Q: The target is a putative ubiquitin-like modifier, SUMO, from Eurotiales: MADTSGDGAVAPVEHLNIKVTDNHNEVFFKIKRTTQLKKLMDAFCERQGKQASTVRFLFDGTRVRPEDSPDTLDMQDGDTLEVHQEQIGG

The starting design is a minibinder of 69 residues: SIMEEIVEIAPDPRIRRKLERLARKYGIVVVGGMPSGPDLYLIVATRSDRARRAFLAELREVLEEYDRQ

Predicted structure:
Amino acid sequence: MADTSGDGAVAPVEHLNIKVTDNHNEVFFKIKRTTQLKKLMDAFCERQGKQASTVRFLFDGTRVRPEDSPDTLDMQDGDTLEVHQEQIGG
Amino acid sequence: SIMEEIVEIAPDPRIRRKLERLARKYGIVVVGGMPSGPDLYLIVATRSDRARRAFLAELREVLEEYDRQ
């Protein structure tokens, strides 16, 4: 049990655990802080059978843009993204 | 309940093979190469907490090794 190079020296957060939920389903993501959230949002929609144009993703009540990343939103490990239905108005 | 997790892993065939071997070793289902991201892997965990914990511990080592490169 002498593994100190990866765990004990520094806590660099290369992968964050992010929960994505629409209040009925949950999917957990483990992605790098620099990963564009478009990748996460597309994967969620693909897995859940949703069209990306029918939903929006919120972090702290603010819409997540495709070019955002955990870094640009200052997300922490264990943070949650909420998925809501888009309203399509005329 | 079966928990699903999507993990970003470098697109390296050797990493992919290690992941597949680990999954087989612990009876974990891994589906690689999602259309939305070729470096995204769907991991379907089972109800065996012992196997899941062992798998995740070894997976963490694999991820840390490749993140250092």

Where do the two meet?

A: The binder's first strand pairs with the target strand that carries Val27, Phe28, Phe29 and Lys30. Its second and third strands face a target helix bearing Lys39, Ala43, Glu46 and Arg47. All structures here are computed rather than measured, as is every gain, loss or neutral effect.

Q: With the starting design as the baseline, what does I6T do in the first strand?

A: Predicted affinity decreases. The binder's Ile6 rests against target Val27 and Phe29, while its backbone hydrogen-bonds to Phe28 and Lys30. The threonine design has no reliable modelled pose. Threonine keeps the branched shape that suits a strand, so the likely cost is a smaller, more polar side chain on a hydrophobic patch.

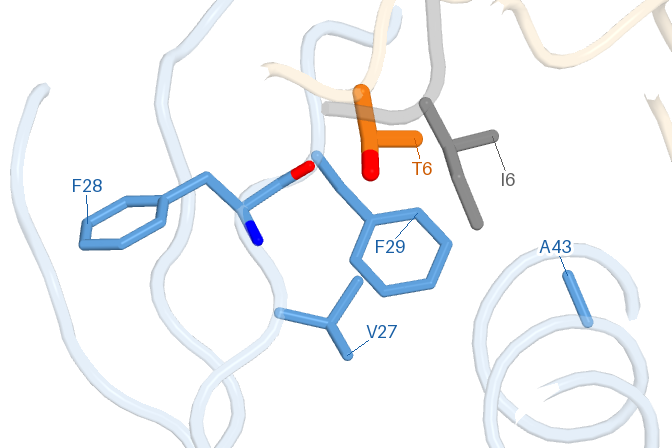
I6T laid onto the baseline pose, with the old side chain gray, the new one orange, and target Val27, Phe28, Phe29 and Ala43 blue. Dashes in these pictures mark polar contacts in a single prediction; a bond that most other predictions lack is treated as absent in the text.

Q: What about L42A, in the third strand?

A: It is predicted to be neutral. Alanine touches target Arg47 just as leucine does, and the binder's Met34 trades target Ala43 for Arg47. Leucine's extra bulk seems to add little, and the baseline stays as it is.

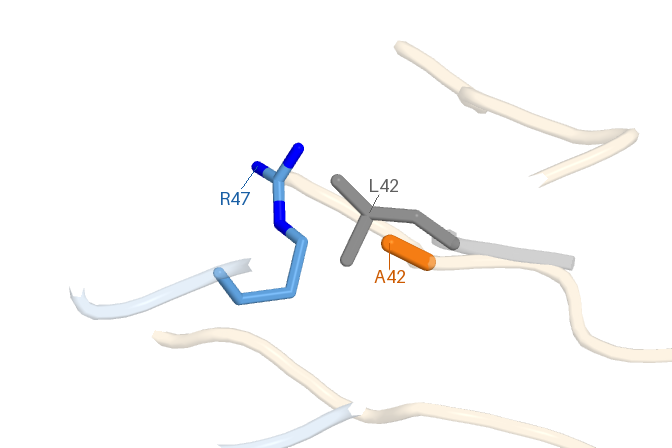
L42A beside target Arg47.

Q: And E5W, back in the first strand?

A: Predicted affinity is about the same, so the replacement is not kept. Tryptophan preserves Glu5's contact with target Phe28 but gives up its salt bridge to Lys30. The pose shifts: among other changes, binder Tyr41 reaches target Lys39 and Ala43, while binder Glu8 loses its links to target His15 and Lys39. Gains and losses may cancel.

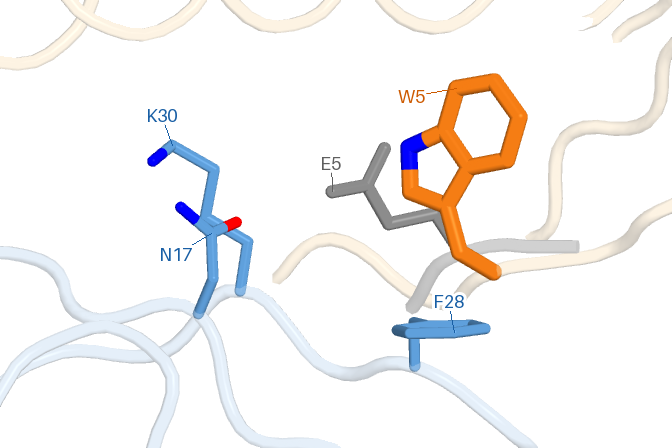
E5W with target Asn17, Phe28 and Lys30.

Q: How does E8T+S36L fare?

A: The calculation disfavors it. In the baseline, Glu8 pairs with the backbone of target Lys30, lies against Ile31, hydrogen-bonds to His15, Lys32 and Thr35, and forms a salt bridge with Lys39. Ser36, in the binder's second strand, touches target Asp42 and hydrogen-bonds to Glu46. The new design cannot be placed with confidence, and either replacement could be disturbing these polar contacts.

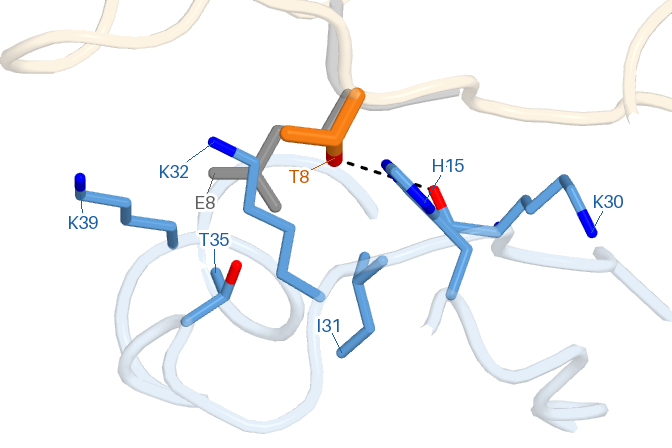
E8T with target His15, Lys30, Lys32, Thr35 and Lys39.

Q: What happens with E4Q+E5R?

A: This design is expected to be a weaker binder. The binder's Glu4 and Glu5 form salt bridges with target Arg47 and Lys30, respectively. Removing one charge and reversing the other plausibly suits this basic surface poorly, though the new pose is uncertain and the two effects cannot be separated.

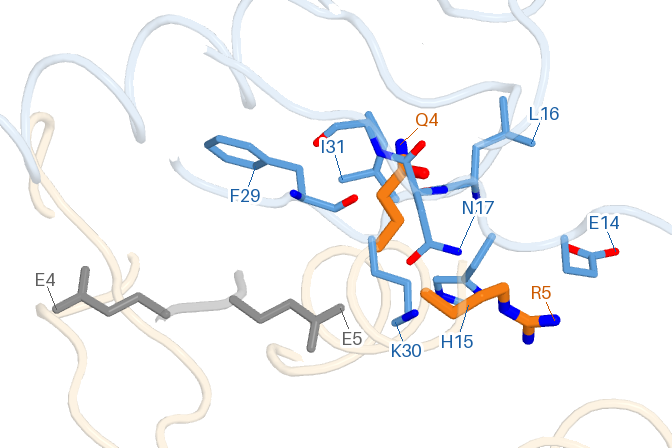
E4Q+E5R laid onto the baseline pose, with target residues including His15, Asn17, Phe29 and Lys30.

Q: And E8T alone?

A: It is predicted to be deleterious even with the binder's Ser36 intact. No dependable pose emerges, but threonine is uncharged and probably too short to reproduce glutamate's reach toward target Thr35 and Lys39.

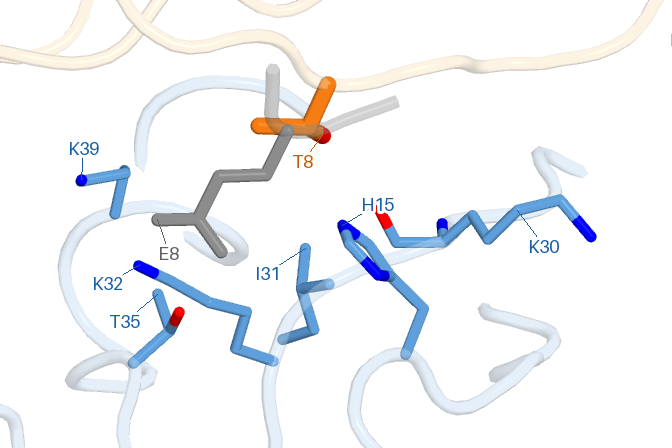
E8T laid onto the baseline pose, near target Ile31, Lys32, Thr35 and Lys39.

Q: What does I6N do?

A: It is expected to hurt, and the binder's placement becomes unclear. Asparagine would put a polar amide where isoleucine covers target Val27 and Phe29. As with threonine, the inference is that this patch prefers a hydrocarbon side chain.

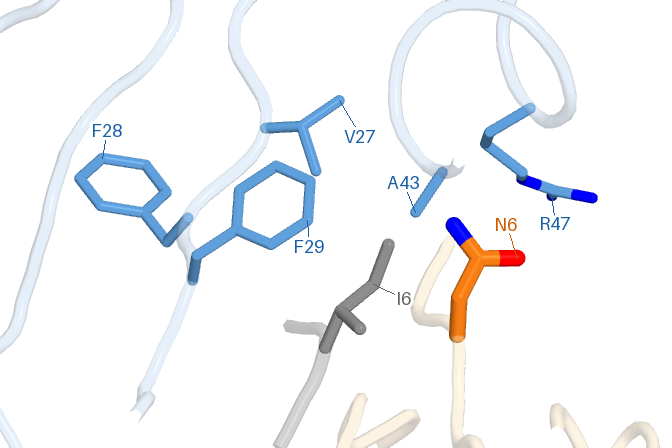
I6N laid onto the baseline pose, with target Val27, Phe28, Phe29, Ala43 and Arg47.

Q: And I6P, at the same position?

A: Predicted affinity decreases, with no trustworthy pose to inspect. Proline is nonpolar, but it lacks the backbone amide hydrogen and fits poorly within a paired strand. It probably disrupts the hydrogen bonds to target Phe28 and Lys30 along with isoleucine's packing.

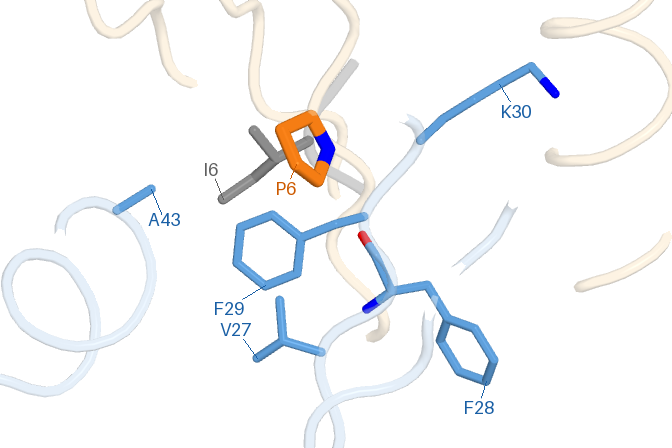
I6P with target Val27, Phe28, Phe29 and Lys30.

Q: What about D67L, in the binder's second helix?

A: The replacement is disfavored by the calculation. Asp67 lies against target Glu14, so removing its negative charge might seem to relieve a repulsion. Yet the leucine design has no well-defined pose, and the contacts do not explain the result.

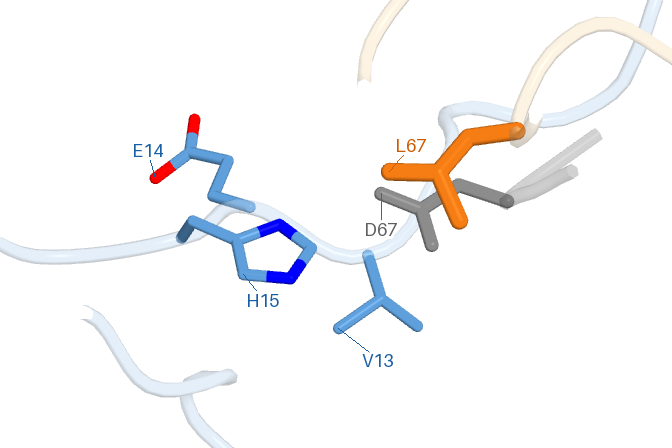
D67L near target Val13, Glu14 and His15.

Q: How does E64N, in that same helix, compare?

A: It is expected to make little difference. Neither glutamate nor asparagine holds a lasting contact with the target here, which fits a position outside the interface. The starting design remains the baseline.

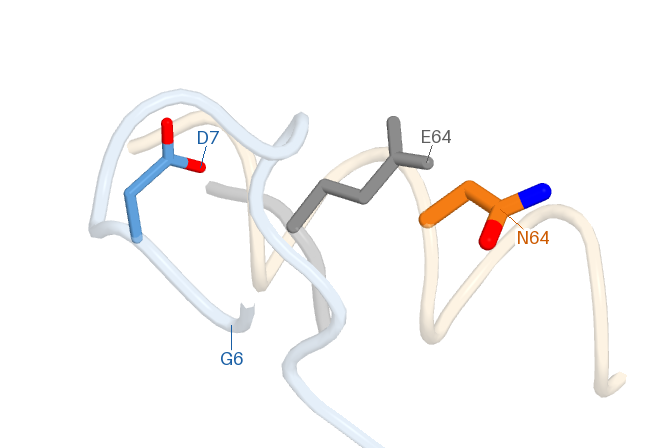
E64N with target Gly6 and Asp7.

Q: What is the effect of V7D, in the first strand?

A: A weaker binder is expected. Val7 sits against target Lys30, and although aspartate might in principle pair with that lysine, the design finds no convincing pose. Valine favors strands and can pack along lysine's hydrocarbon stem. Aspartate does both poorly, which may outweigh any attraction.

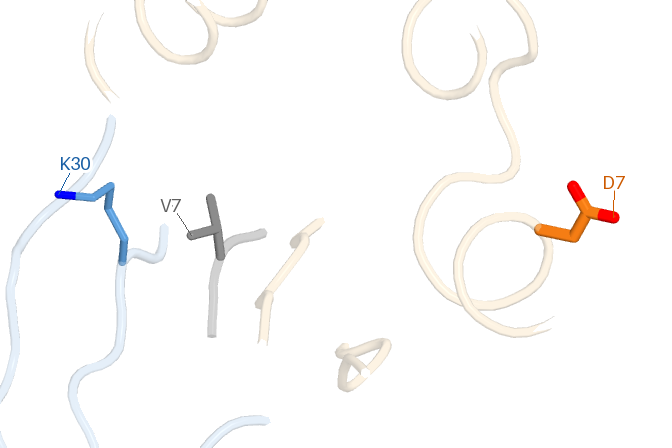
V7D laid onto the baseline pose, beside target Lys30.

Q: And E8D?

A: It is predicted to be deleterious, and the pose is unresolved. Aspartate keeps the charge but is one methylene shorter. Together with E8T, this suggests that the binder needs glutamate's length to engage target Lys32, Thr35 and their neighbors, and that charge alone is not enough.

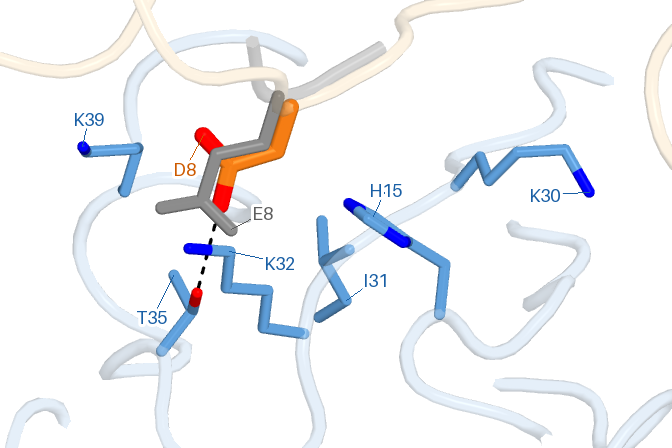
E8D among target His15, Lys30, Ile31, Lys32, Thr35 and Lys39.

Q: What comes of E4Q+D39A?

A: Predicted affinity decreases. The pair removes the charges behind the salt bridges from binder Glu4 to target Arg47 and from binder Asp39, in the third strand, to target Lys39. Lost attraction is a reasonable explanation, but the pose is unreliable and neither replacement appears alone.

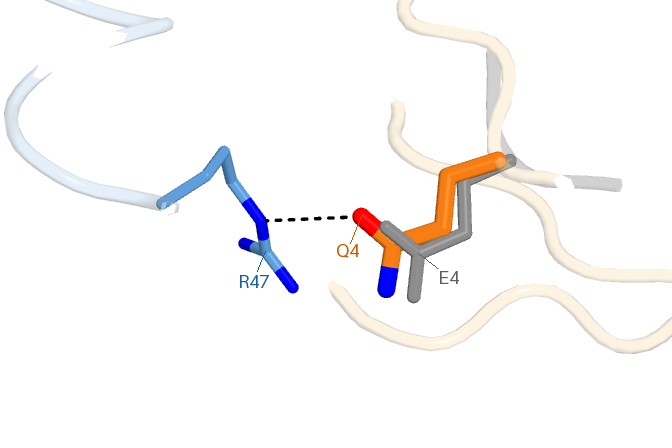
E4Q beside target Arg47.

Q: How about E5D+V7M?

A: The pair is expected to hurt. Binder Glu5 contacts target Phe28 and Lys30, and Val7 also leans on Lys30. Where the new side chains would sit is uncertain. Aspartate shortens one and methionine removes the branching of the other, so the strand may be less stable, though neither can be singled out.

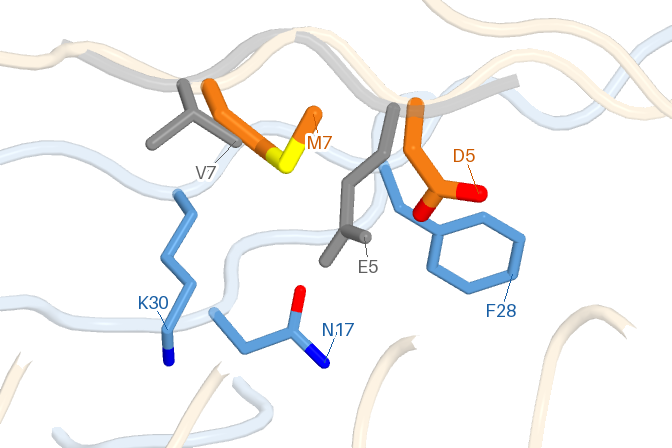
E5D+V7M with target Asn17, Phe28 and Lys30.

Q: What does S36A+Y41F do, across the second and third strands?

A: Predicted affinity increases greatly, and this design becomes the baseline. The pose shifts. Where Ser36 meets target Asp42 and Glu46, Ala36 instead makes a backbone hydrogen bond to target Lys39. Tyr41 has no steady contact in the old baseline, whereas Phe41 nestles against target Ile31, Lys39 and Ala43. Binder Met34 takes over from Pro35 against target Glu46, and binder Glu8 and Asp39 both lose their salt bridges to target Lys39.

Each replacement removes a hydroxyl, which may let a more hydrophobic face settle onto the target helix and more than repay the lost polar contacts. The credit belongs to the pair, since neither is seen alone.

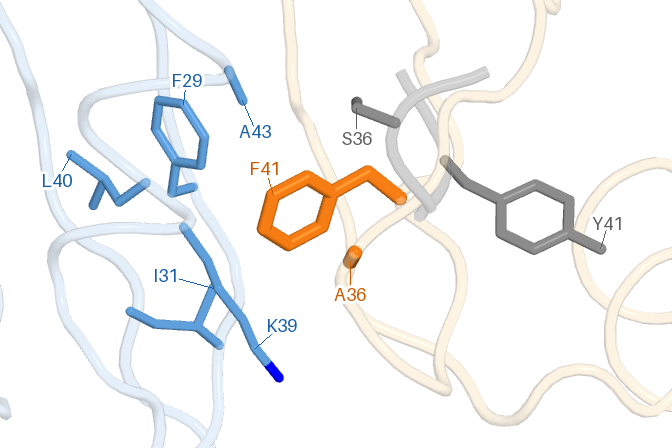
S36A+Y41F, with the old binder laid onto the new pose, near target Phe29, Ile31, Lys39, Leu40 and Ala43.

Q: On that baseline, what about I15L, in the binder's first helix?

A: It is predicted to be beneficial and is carried forward. Neither isoleucine nor leucine consistently touches the target, and the only interface change is that binder Phe41 loses its contact with target Ile31. The contacts do not account for the gain, though better packing within the binder is one possibility.

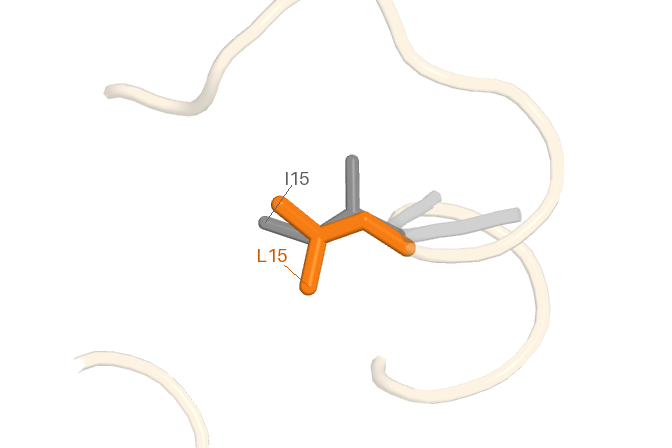
I15L, with no target residue close enough to be drawn.

Q: What does V7D do in this setting?

A: The design is expected to be a far weaker binder. Val7 still rests on target Lys30 in the baseline, and with aspartate the complex again cannot be modelled reliably. The apparent need for a nonpolar, strand-favoring residue survives the changes elsewhere.

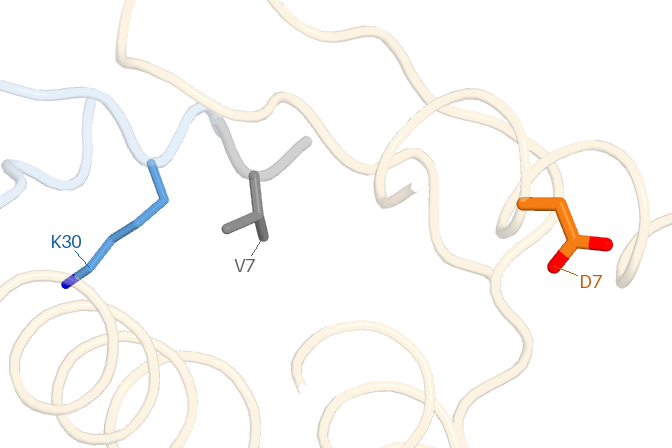
V7D laid onto the baseline pose, next to target Lys30.

Q: And P38D, in a binder loop?

A: The calculation disfavors it. Pro38 only grazes target Lys39, and aspartate forms no stable contact despite the opposite charge. Binder Phe41 regains target Ile31 and binder Leu59 reaches target Lys30, so the contacts offer no clear cause. Proline may help hold the loop's shape.

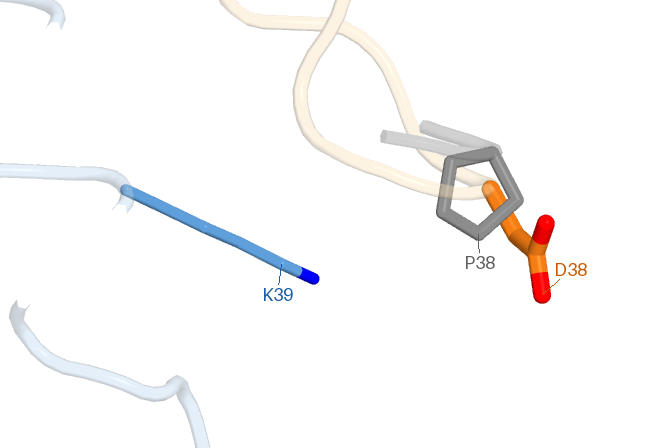
P38D near target Lys39.

Q: How does E5I fare?

A: It is expected to help, and it joins the baseline. Glu5 at this stage hydrogen-bonds to target Asn17 and lies against Phe28, while isoleucine merely brushes Phe28. Elsewhere, binder Glu8 recovers its backbone hydrogen bond to target His15, and binder Leu59 meets target Lys30. Since direct contact at this position shrinks, the benefit may come from isoleucine's strong preference for strands. That would fit the neutral result for tryptophan on the starting design, as it is hydrophobic but lacks branching next to the backbone.

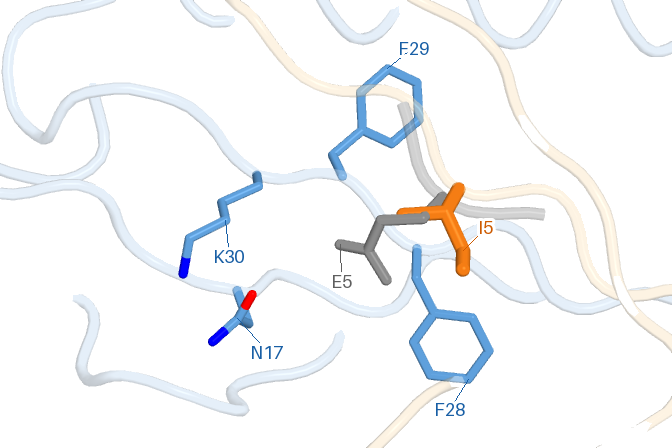
E5I with target Asn17, Phe28, Phe29 and Lys30.

Q: Which design ranks highest overall?

A: The one carrying E5I+I15L+S36A+Y41F. It has a confidently modelled interface and is expected to be a far stronger binder than the start. Its sequence is: SIMEIIVEIAPDPRLRRKLERLARKYGIVVVGGMPAGPDLFLIVATRSDRARRAFLAELREVLEEYDRQ

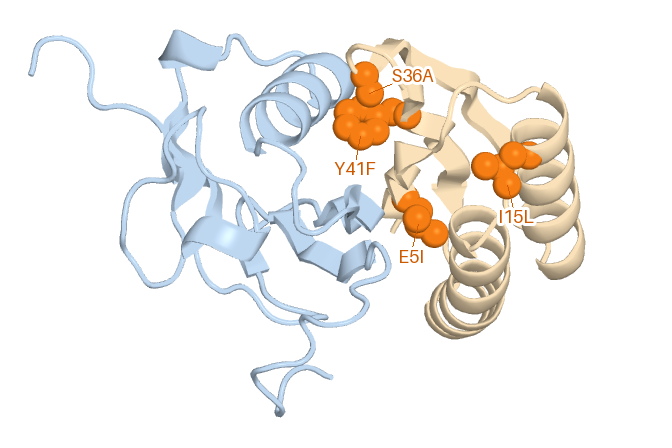
The whole final complex, with the target pale blue, the binder pale orange and the side chains of E5I+I15L+S36A+Y41F as orange spheres.

Q: What does this target want from a binder?

A: The predictions favor a binder strand paired with the backbone of target Phe28 and Lys30. Along it, they favor hydrophobic Ile6 over target Val27 and Phe29, strand-forming Val7 against Lys30, and the full length of Glu8 toward Lys32 and Thr35. Binder Glu4 keeps its salt bridge to target Arg47, while position 5 does better with isoleucine than with glutamate.

Against the target helix, they favor small Ala36 together with aromatic Phe41, meeting target Lys39 and Ala43, with binder Met34 and Ile43 packing alongside. The binder's Met3 and Arg52 also cover target Phe28, and its Leu59 and Leu63 lie against target Lys30, though no replacement probes these. Away from the interface, leucine is preferred at binder position 15.

On the binder, the predictions argue against polar residues or proline at position 6, aspartate at 7, shorter side chains at 8, and the replacements P38D and D67L. Charge matching alone is a poor guide here: acids introduced near target lysines are disfavored, and the largest predicted gain comes despite the loss of salt bridges.